Shaping a minibinder for a CesT family chaperone

A phenylalanine in a long loop is the landmark of this site on the target, a CesT family type III secretion system chaperone from Arsenophonus. Every verdict on binding here comes from scoring the interface of a predicted structure, so neither structures nor outcomes are measured.

Target: MRDEFAAQLTLLYENIGLQLPINFNQIDFSIRVDGKFSVRLIEYPVGRLVLCTVLQTISQEKILELMKFNLINHQMHQPVLAISDDKQLVIWQGFTDMVFSEKNLIGRFDEFVQFSELMLEIIA

Starting minibinder, 82 residues: RKFVPEEPDVSEIFEAEEVPLNDEGDIALIRYVRDKNGKEMWVVNFYRKNKDGSYDIYAWATVDPDEYTLEELKALVLEFAN

In silico complex, binder last:
């Protein structure tokens, strides 16, 4: 019986031309996008996928300007912005409302990457 | 978009071995390393060879050296790639 998290990662990796190293008991999963930023794939809670991108350190003034992106909106799937202990901009999204579906998983991943690209462009 | 599996950040390399994966020129590079936090591990990178002779990484893994000998790791590498 397969782990639901491992199944989700396998689908994502195959969709983007990579191969998940499932046989090596690896627990740390990260993908570099266009050489610009990394998306970490985290299991939280058990069996569920969380996507997380950590960008550069930003000022407090910039943090306040970006808080508007945490407002509830019609899409309801927008990633959450946060600040790490090291004052880096963190973007994360969980899939708690997701029924296991190949199409939905890939689409949500693409949207997360797209949002992360937008944030990187804004803070650059 | 180009997606690349992100390798661990290593500070020291103690051993390295290249393993041919297939007749297309694909290889794995097995390294015994220490990361920036002082943790020792095997790191395996899997590369596809492009037409121009360059390599693209398509997978990587870390392996606990207490779980596998180098020869066991080579067998896993070949099984994973083929």

The starting design meets the target in two places. Its N-terminal segment pairs backbone to backbone with target Ser30, Arg32 and Asp34, and sets binder Phe3 among hydrophobic side chains. Its fourth and fifth strands and its helix gather around the target loop that carries Gln19, Pro21 and the landmark, Phe24.

Each trial changes the binder and is compared with the template, meaning the best design so far. Residues belong to the binder unless identified as the target's.

Problem 1. What does Val4Trp/Ala61Leu do, enlarging side chains in the first and fifth strands?

Solution. The variant scores about level with the template, which stays. Trp4 keeps the backbone hydrogen bond to target Arg32 and adds packing against target Arg32 and Asp34. Leu61 loses alanine's contacts with target Pro21 and Phe24, and Phe46 and Val63 also leave that ring. Gains in one region may offset losses in the other.

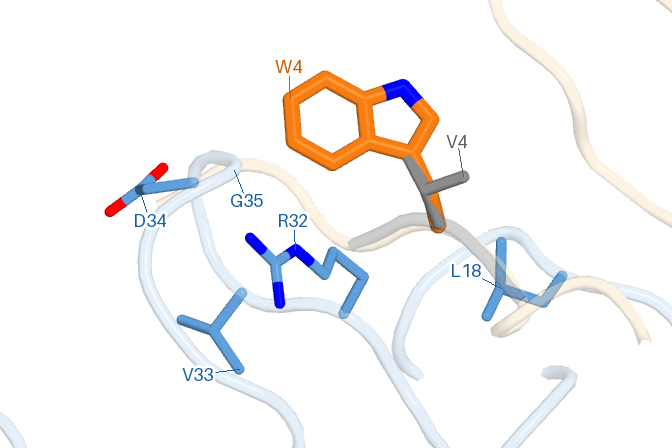
Val4Trp near target Arg32 and Asp34, with the old side chain gray, the new one orange and target residues blue. The close-ups each come from a single predicted structure, whose polar contacts are dashed; the text counts only contacts that most of the models share.

Problem 2. How does Glu6Trp fare in the loop after the first strand?

Solution. Predicted binding is essentially unchanged, and the change is dropped. Like glutamate, tryptophan pairs with the backbone of target Ser30 and hydrogen-bonds to target Ser38. It trades a further bond to target Ser30 for packing against target Arg32 and Ser38, suggesting that a negative charge is dispensable here.

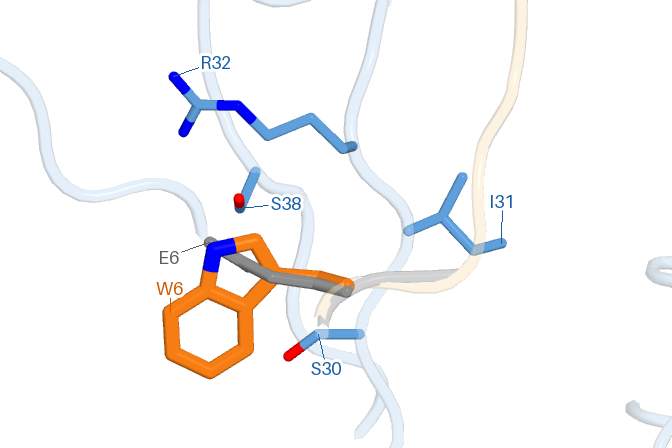
Glu6Trp beside target Ser30, Arg32 and Ser38.

Problem 3. What follows from Ala59Tyr in the fifth strand?

Solution. This change is expected to hurt, so alanine stays. Ala59 rests against target Gln19, whereas the tyrosine variant cannot be placed reliably on the target. A large ring may not fit where a methyl group meets the loop, although there are no dependable new contacts to confirm this.

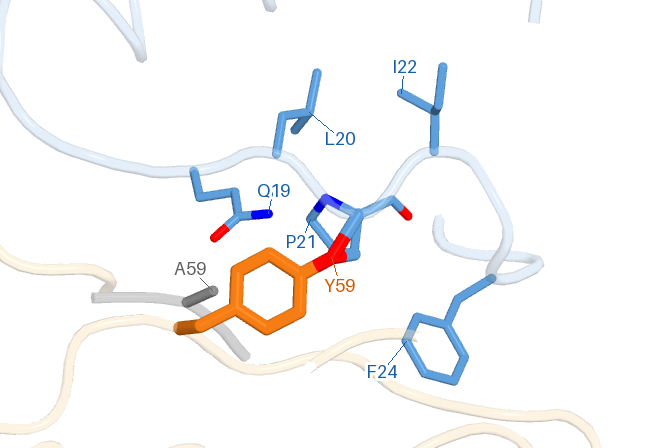
Ala59Tyr with target Gln19, Pro21 and Phe24.

Problem 4. Phe3Arg/Phe80Ile replaces aromatic rings in the first strand and the helix. What is the result?

Solution. The pair is predicted to bind more weakly and is set aside. In the template, Phe3 nestles among target Ile16, Ile31, Val33 and Phe109, while Phe80 covers target Gln19, Leu20, Pro21 and Phe24. The variant's position is uncertain. A charge in the hydrophobic pocket or less coverage of the loop could each be responsible.

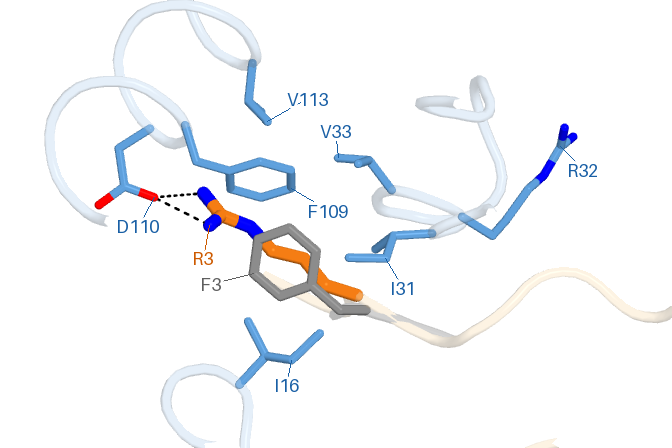
Phe3Arg among target Ile16, Ile31, Val33 and Phe109.

Problem 5. Where does Phe46Ile, in the fourth strand, rank?

Solution. It scores below the template and is not kept. Phe46 lies against target Phe24, and with isoleucine the model finds no trustworthy arrangement of the complex. Both side chains are hydrophobic, so the difference may lie in shape: isoleucine is shorter and branches next to the backbone.

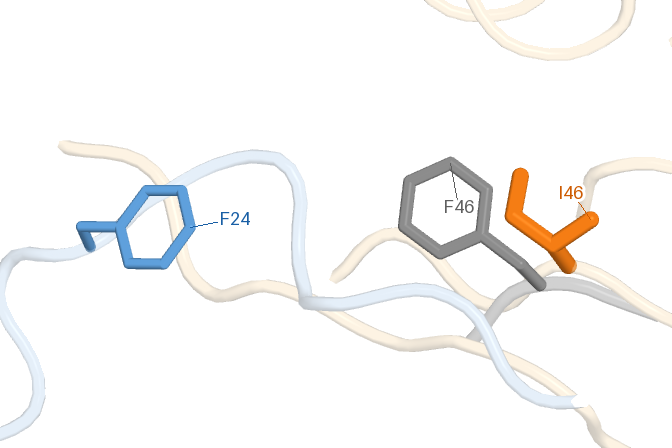
Phe46Ile next to target Phe24.

Problem 6. What comes of Lys2Asn/Val77Ser, one change near the N-terminus and one in the helix?

Solution. This design is expected to be a much stronger binder and becomes the template. Asn2 makes the same backbone hydrogen bonds to target Asp34 as lysine, and Ser77 only grazes target Phe24, where valine packs. Elsewhere, Val4 gains contact with target Arg32, Ala59 with target Pro21 and Trp60 with target Tyr13, while a few other contacts lapse. The interface may settle differently, but the contacts do not explain so large a gain or assign it to either change.

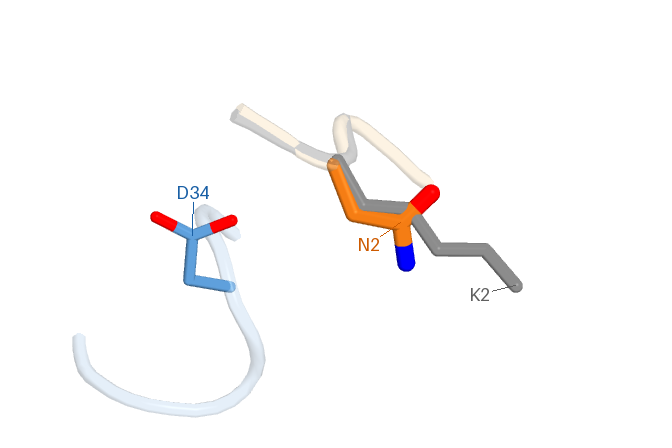
Lys2Asn beside target Asp34.

Problem 7. How does Tyr58Arg/Leu73Gly, in the fifth strand and the helix, compare?

Solution. It scores far below the template and is discarded. Arg58 preserves the backbone bond to target Gln19 but loses tyrosine's packing on that residue. Gly73 has no side chain to replace leucine's contact with target Phe24, and glycine also tends to loosen helices. Either change could contribute.

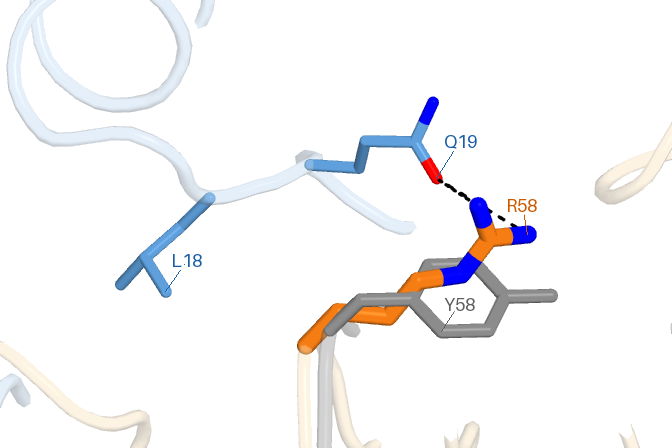
Tyr58Arg alongside target Leu18 and Gln19.

Problem 8. Tyr58Phe/Ala61Val removes a hydroxyl and adds a branch, both in the fifth strand. What happens?

Solution. Weaker binding is predicted, so the template stands. Phe58 scarcely reaches target Gln19, losing both tyrosine's packing and its backbone bond. Val61 adds target Pro21 to alanine's contacts with target Phe24 and Gln26, but neighbouring Ala59 and Trp60 lose contacts. The strand may sit less well as a whole.

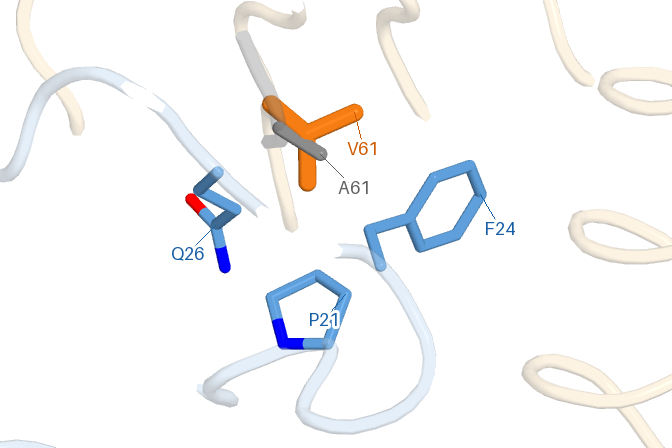
Ala61Val with target Pro21, Phe24 and Gln26.

Problem 9. What is the effect of Val4Glu/Ala61Asn, which makes two strand positions polar?

Solution. The pair is expected to hurt greatly and is left behind. Glu4 retains the backbone bond to target Arg32 but loses valine's packing, with no salt bridge in return. Asn61 gains a hydrogen bond to the backbone of target Pro21. That bond may not repay the cost of removing water from an amide beside target Phe24, though the two changes cannot be separated.

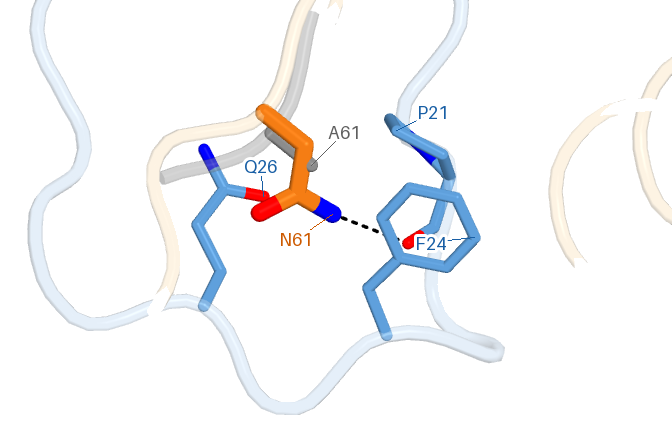
Ala61Asn facing target Pro21, Phe24 and Gln26.

Problem 10. Asp64Asn/Glu79Val removes negative charges from a loop and the helix. How does it fare?

Solution. The variant is expected to be a much weaker binder, and neither change is kept. Asn64 packs against target Ile27, which aspartate only brushes, and position 79 remains at the fringe of target Asn23. Farther away, Tyr58 loses its backbone bond to target Gln19, and Trp60 leaves target Leu18 and Ile31. The local contacts do not explain the drop, so the effect may be indirect.

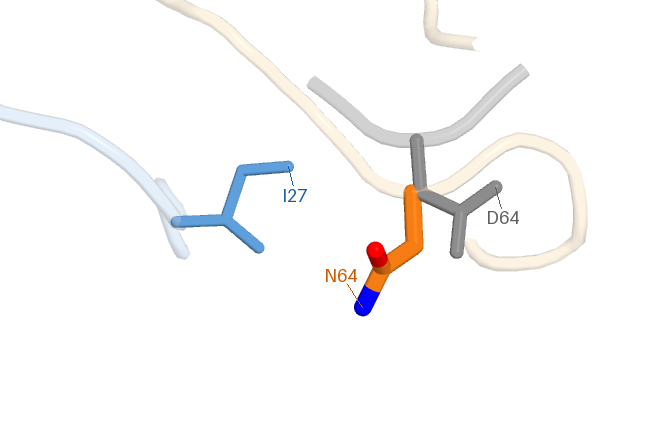
Asp64Asn near target Ile27.

Problem 11. What does Glu6Lys/Thr62Ile do, reversing a loop charge and making the fifth strand more hydrophobic?

Solution. It is predicted to bind more tightly and becomes the template. Lys6 keeps the backbone bond to target Ser30 and packs against target Ser38 instead of hydrogen-bonding to it. Ile62 keeps threonine's backbone bond and packing with target Ile27 and extends to target Asp28. Isoleucine may better suit its nonpolar partner, and lysine the acidic residues along this stretch of the target, but the credit belongs to the pair.

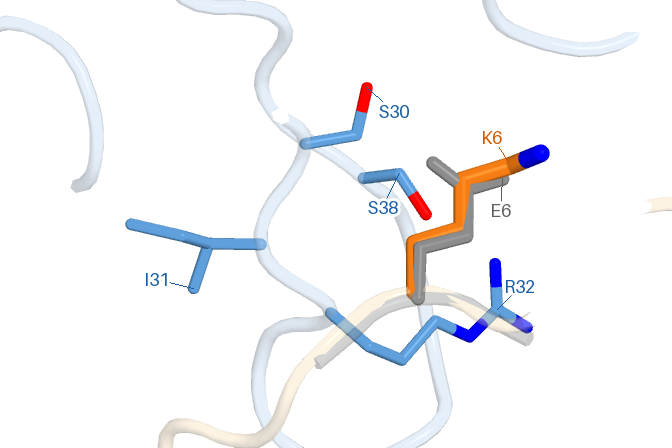
Glu6Lys beside target Ser30, Arg32 and Ser38.

Problem 12. Where does Trp60Gln, a smaller and more polar side chain in the fifth strand, rank?

Solution. It scores far above the template and takes its place. Tryptophan lies against target Tyr13, Leu18 and Ser30, whereas glutamine only skims target Pro21 and Gln26. Next door, Ala61 regains contact with target Pro21. This single change owns the gain despite making less contact itself, perhaps because removing the bulky ring lets the strand sit more comfortably against the target loop.

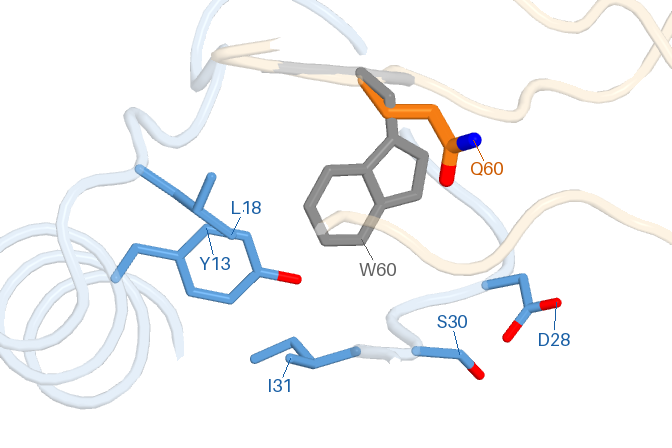
Trp60Gln with target Tyr13, Leu18 and Ser30.

Problem 13. What follows from Asn2Gln/Phe46Leu, near the N-terminus and in the fourth strand?

Solution. Predicted binding hardly moves, and the template stays. Gln2 repeats the backbone bonds to target Asp34. Leu46 gives up phenylalanine's contact with target Phe24, but Val44 now meets that ring and may compensate. Leucine thus seems tolerated where isoleucine is expected to hurt, although both template and accompanying change differ between those trials.

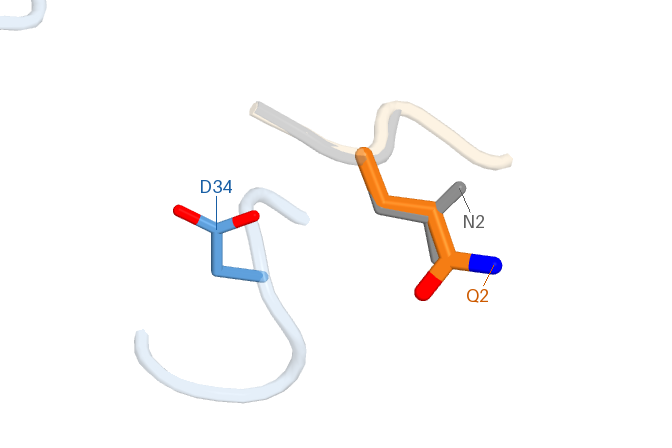
Asn2Gln next to target Asp34.

Problem 14. How does Lys39Tyr/Ala61Met, in the fourth and fifth strands, compare?

Solution. Much weaker binding is predicted, and the pair is dropped. Lys39 has only a glancing contact with target Ile27, and Tyr39 has no lasting one. Met61 touches the same residues as alanine, target Pro21, Phe24 and Gln26, yet Phe46, Val63 and Leu73 all lose target Phe24. Methionine plausibly crowds them away, though a role for Tyr39 cannot be excluded.

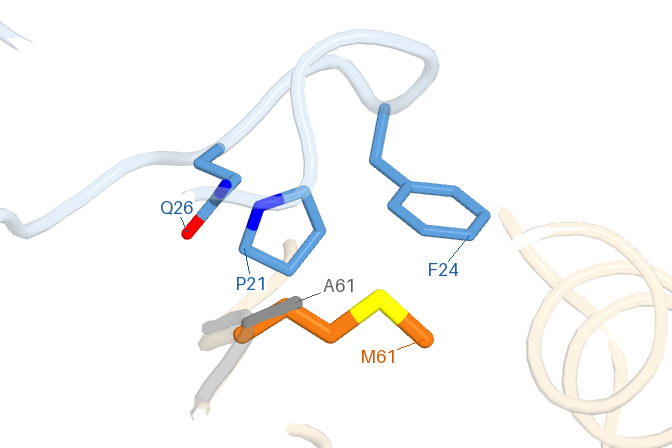
Ala61Met among target Pro21, Phe24 and Gln26.

Problem 15. Ile62Leu/Leu76Phe exchanges hydrophobic side chains in the fifth strand and the helix. What is the result?

Solution. The variant scores on a par with the template and does not replace it. Leu62 holds the backbone bond and packing with target Ile27 but loses target Asp28. Phe76 keeps the backbone hydrogen bond to target Asn23 and the contact with target Phe24, while no longer packing on the former. The preserved interactions appear sufficient.

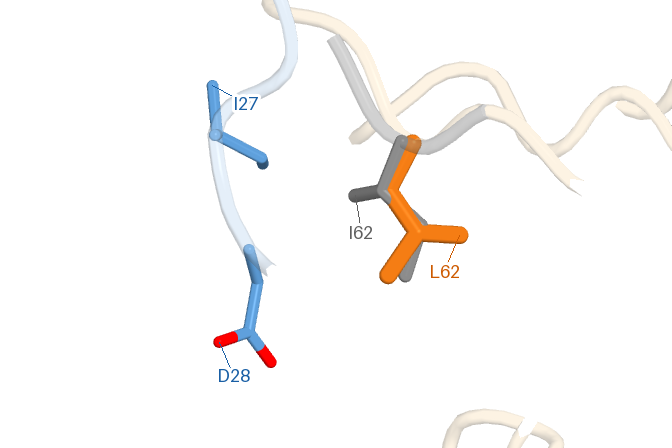
Ile62Leu alongside target Ile27 and Asp28.

Problem 16. What comes of Arg48Leu/Ile62Phe in the fourth and fifth strands?

Solution. Together they are expected to hurt, so neither is carried forward. Arg48 lightly touches target Gln19, while Leu48 makes no consistent contact. Phe62 retains isoleucine's contacts with target Ile27 and Asp28. Ala61 loses target Pro21, but that also happens in trials with unchanged outcomes, so the contacts leave this result unexplained.

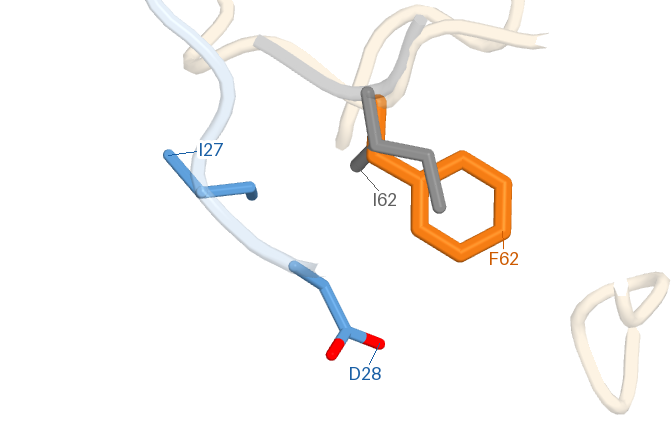
Ile62Phe near target Ile27 and Asp28.

Problem 17. What does Phe3Ser do in the first strand?

Solution. The variant is predicted to bind far more weakly, and phenylalanine stays. Phe3 fills the pocket formed by target Ile16, Ile31, Val33 and Phe109, and with serine no reliable complex emerges. A small polar side chain presumably leaves that pocket unfilled. Because this change comes alone, the loss can be traced to position 3.

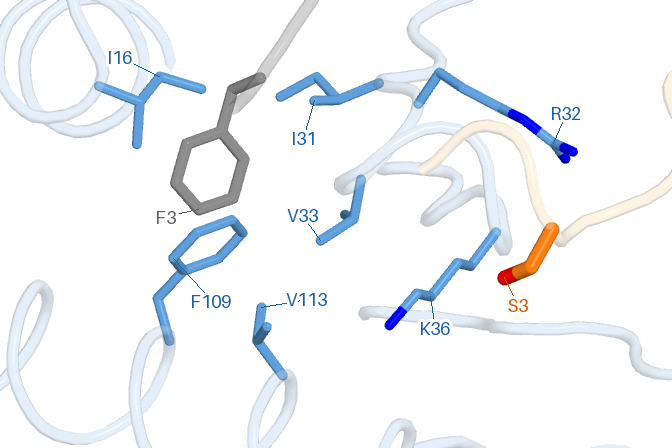
Phe3Ser laid onto the earlier design's pose, with target Ile16, Ile31, Val33 and Phe109.

The best design overall is the template from trial 12. It carries Lys2Asn/Glu6Lys/Trp60Gln/Thr62Ile/Val77Ser, scores far above the start and has a confidently predicted interface.

Final design: RNFVPKEPDVSEIFEAEEVPLNDEGDIALIRYVRDKNGKEMWVVNFYRKNKDGSYDIYAQAIVDPDEYTLEELKALSLEFAN

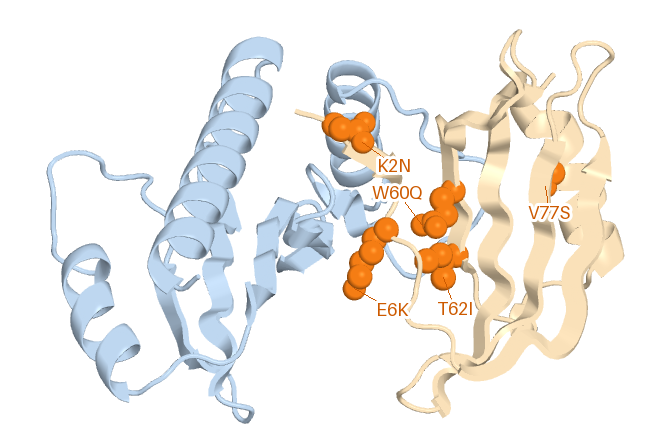
The whole final complex, with the target pale blue, the binder pale orange and side chains that differ from the start as orange spheres.

The predictions favor a binder that holds two hydrophobic features of this target. One is the pocket of target Ile16, Ile31, Val33 and Phe109, best served among the residues tried by binder Phe3. Around it, Arg1 forms a salt bridge with target Glu117, and positions 2, 4 and 6 pair with the target backbone. These three accept some variety, with asparagine, valine and lysine in the best design.

The other feature is target Phe24 and its loop. The predictions favor surrounding that ring with nonpolar side chains at binder positions 46, 61, 63, 73 and 76, with Tyr58 and Phe80 lying along target Gln19. They also favor alanine at 59 and 61, glutamine over tryptophan at 60, and isoleucine or leucine at 62 against target Ile27.

What the predictions discourage is a polar residue at 3, a large ring at 59 and, at least in the starting design, isoleucine at 46. Paired trials also caution against replacing Tyr58, cutting Leu73 back to glycine, enlarging Ala61 or neutralizing Asp64 and Glu79 together. Along the fifth strand, a fit that leaves neighbouring contacts intact appears to matter more than added bulk.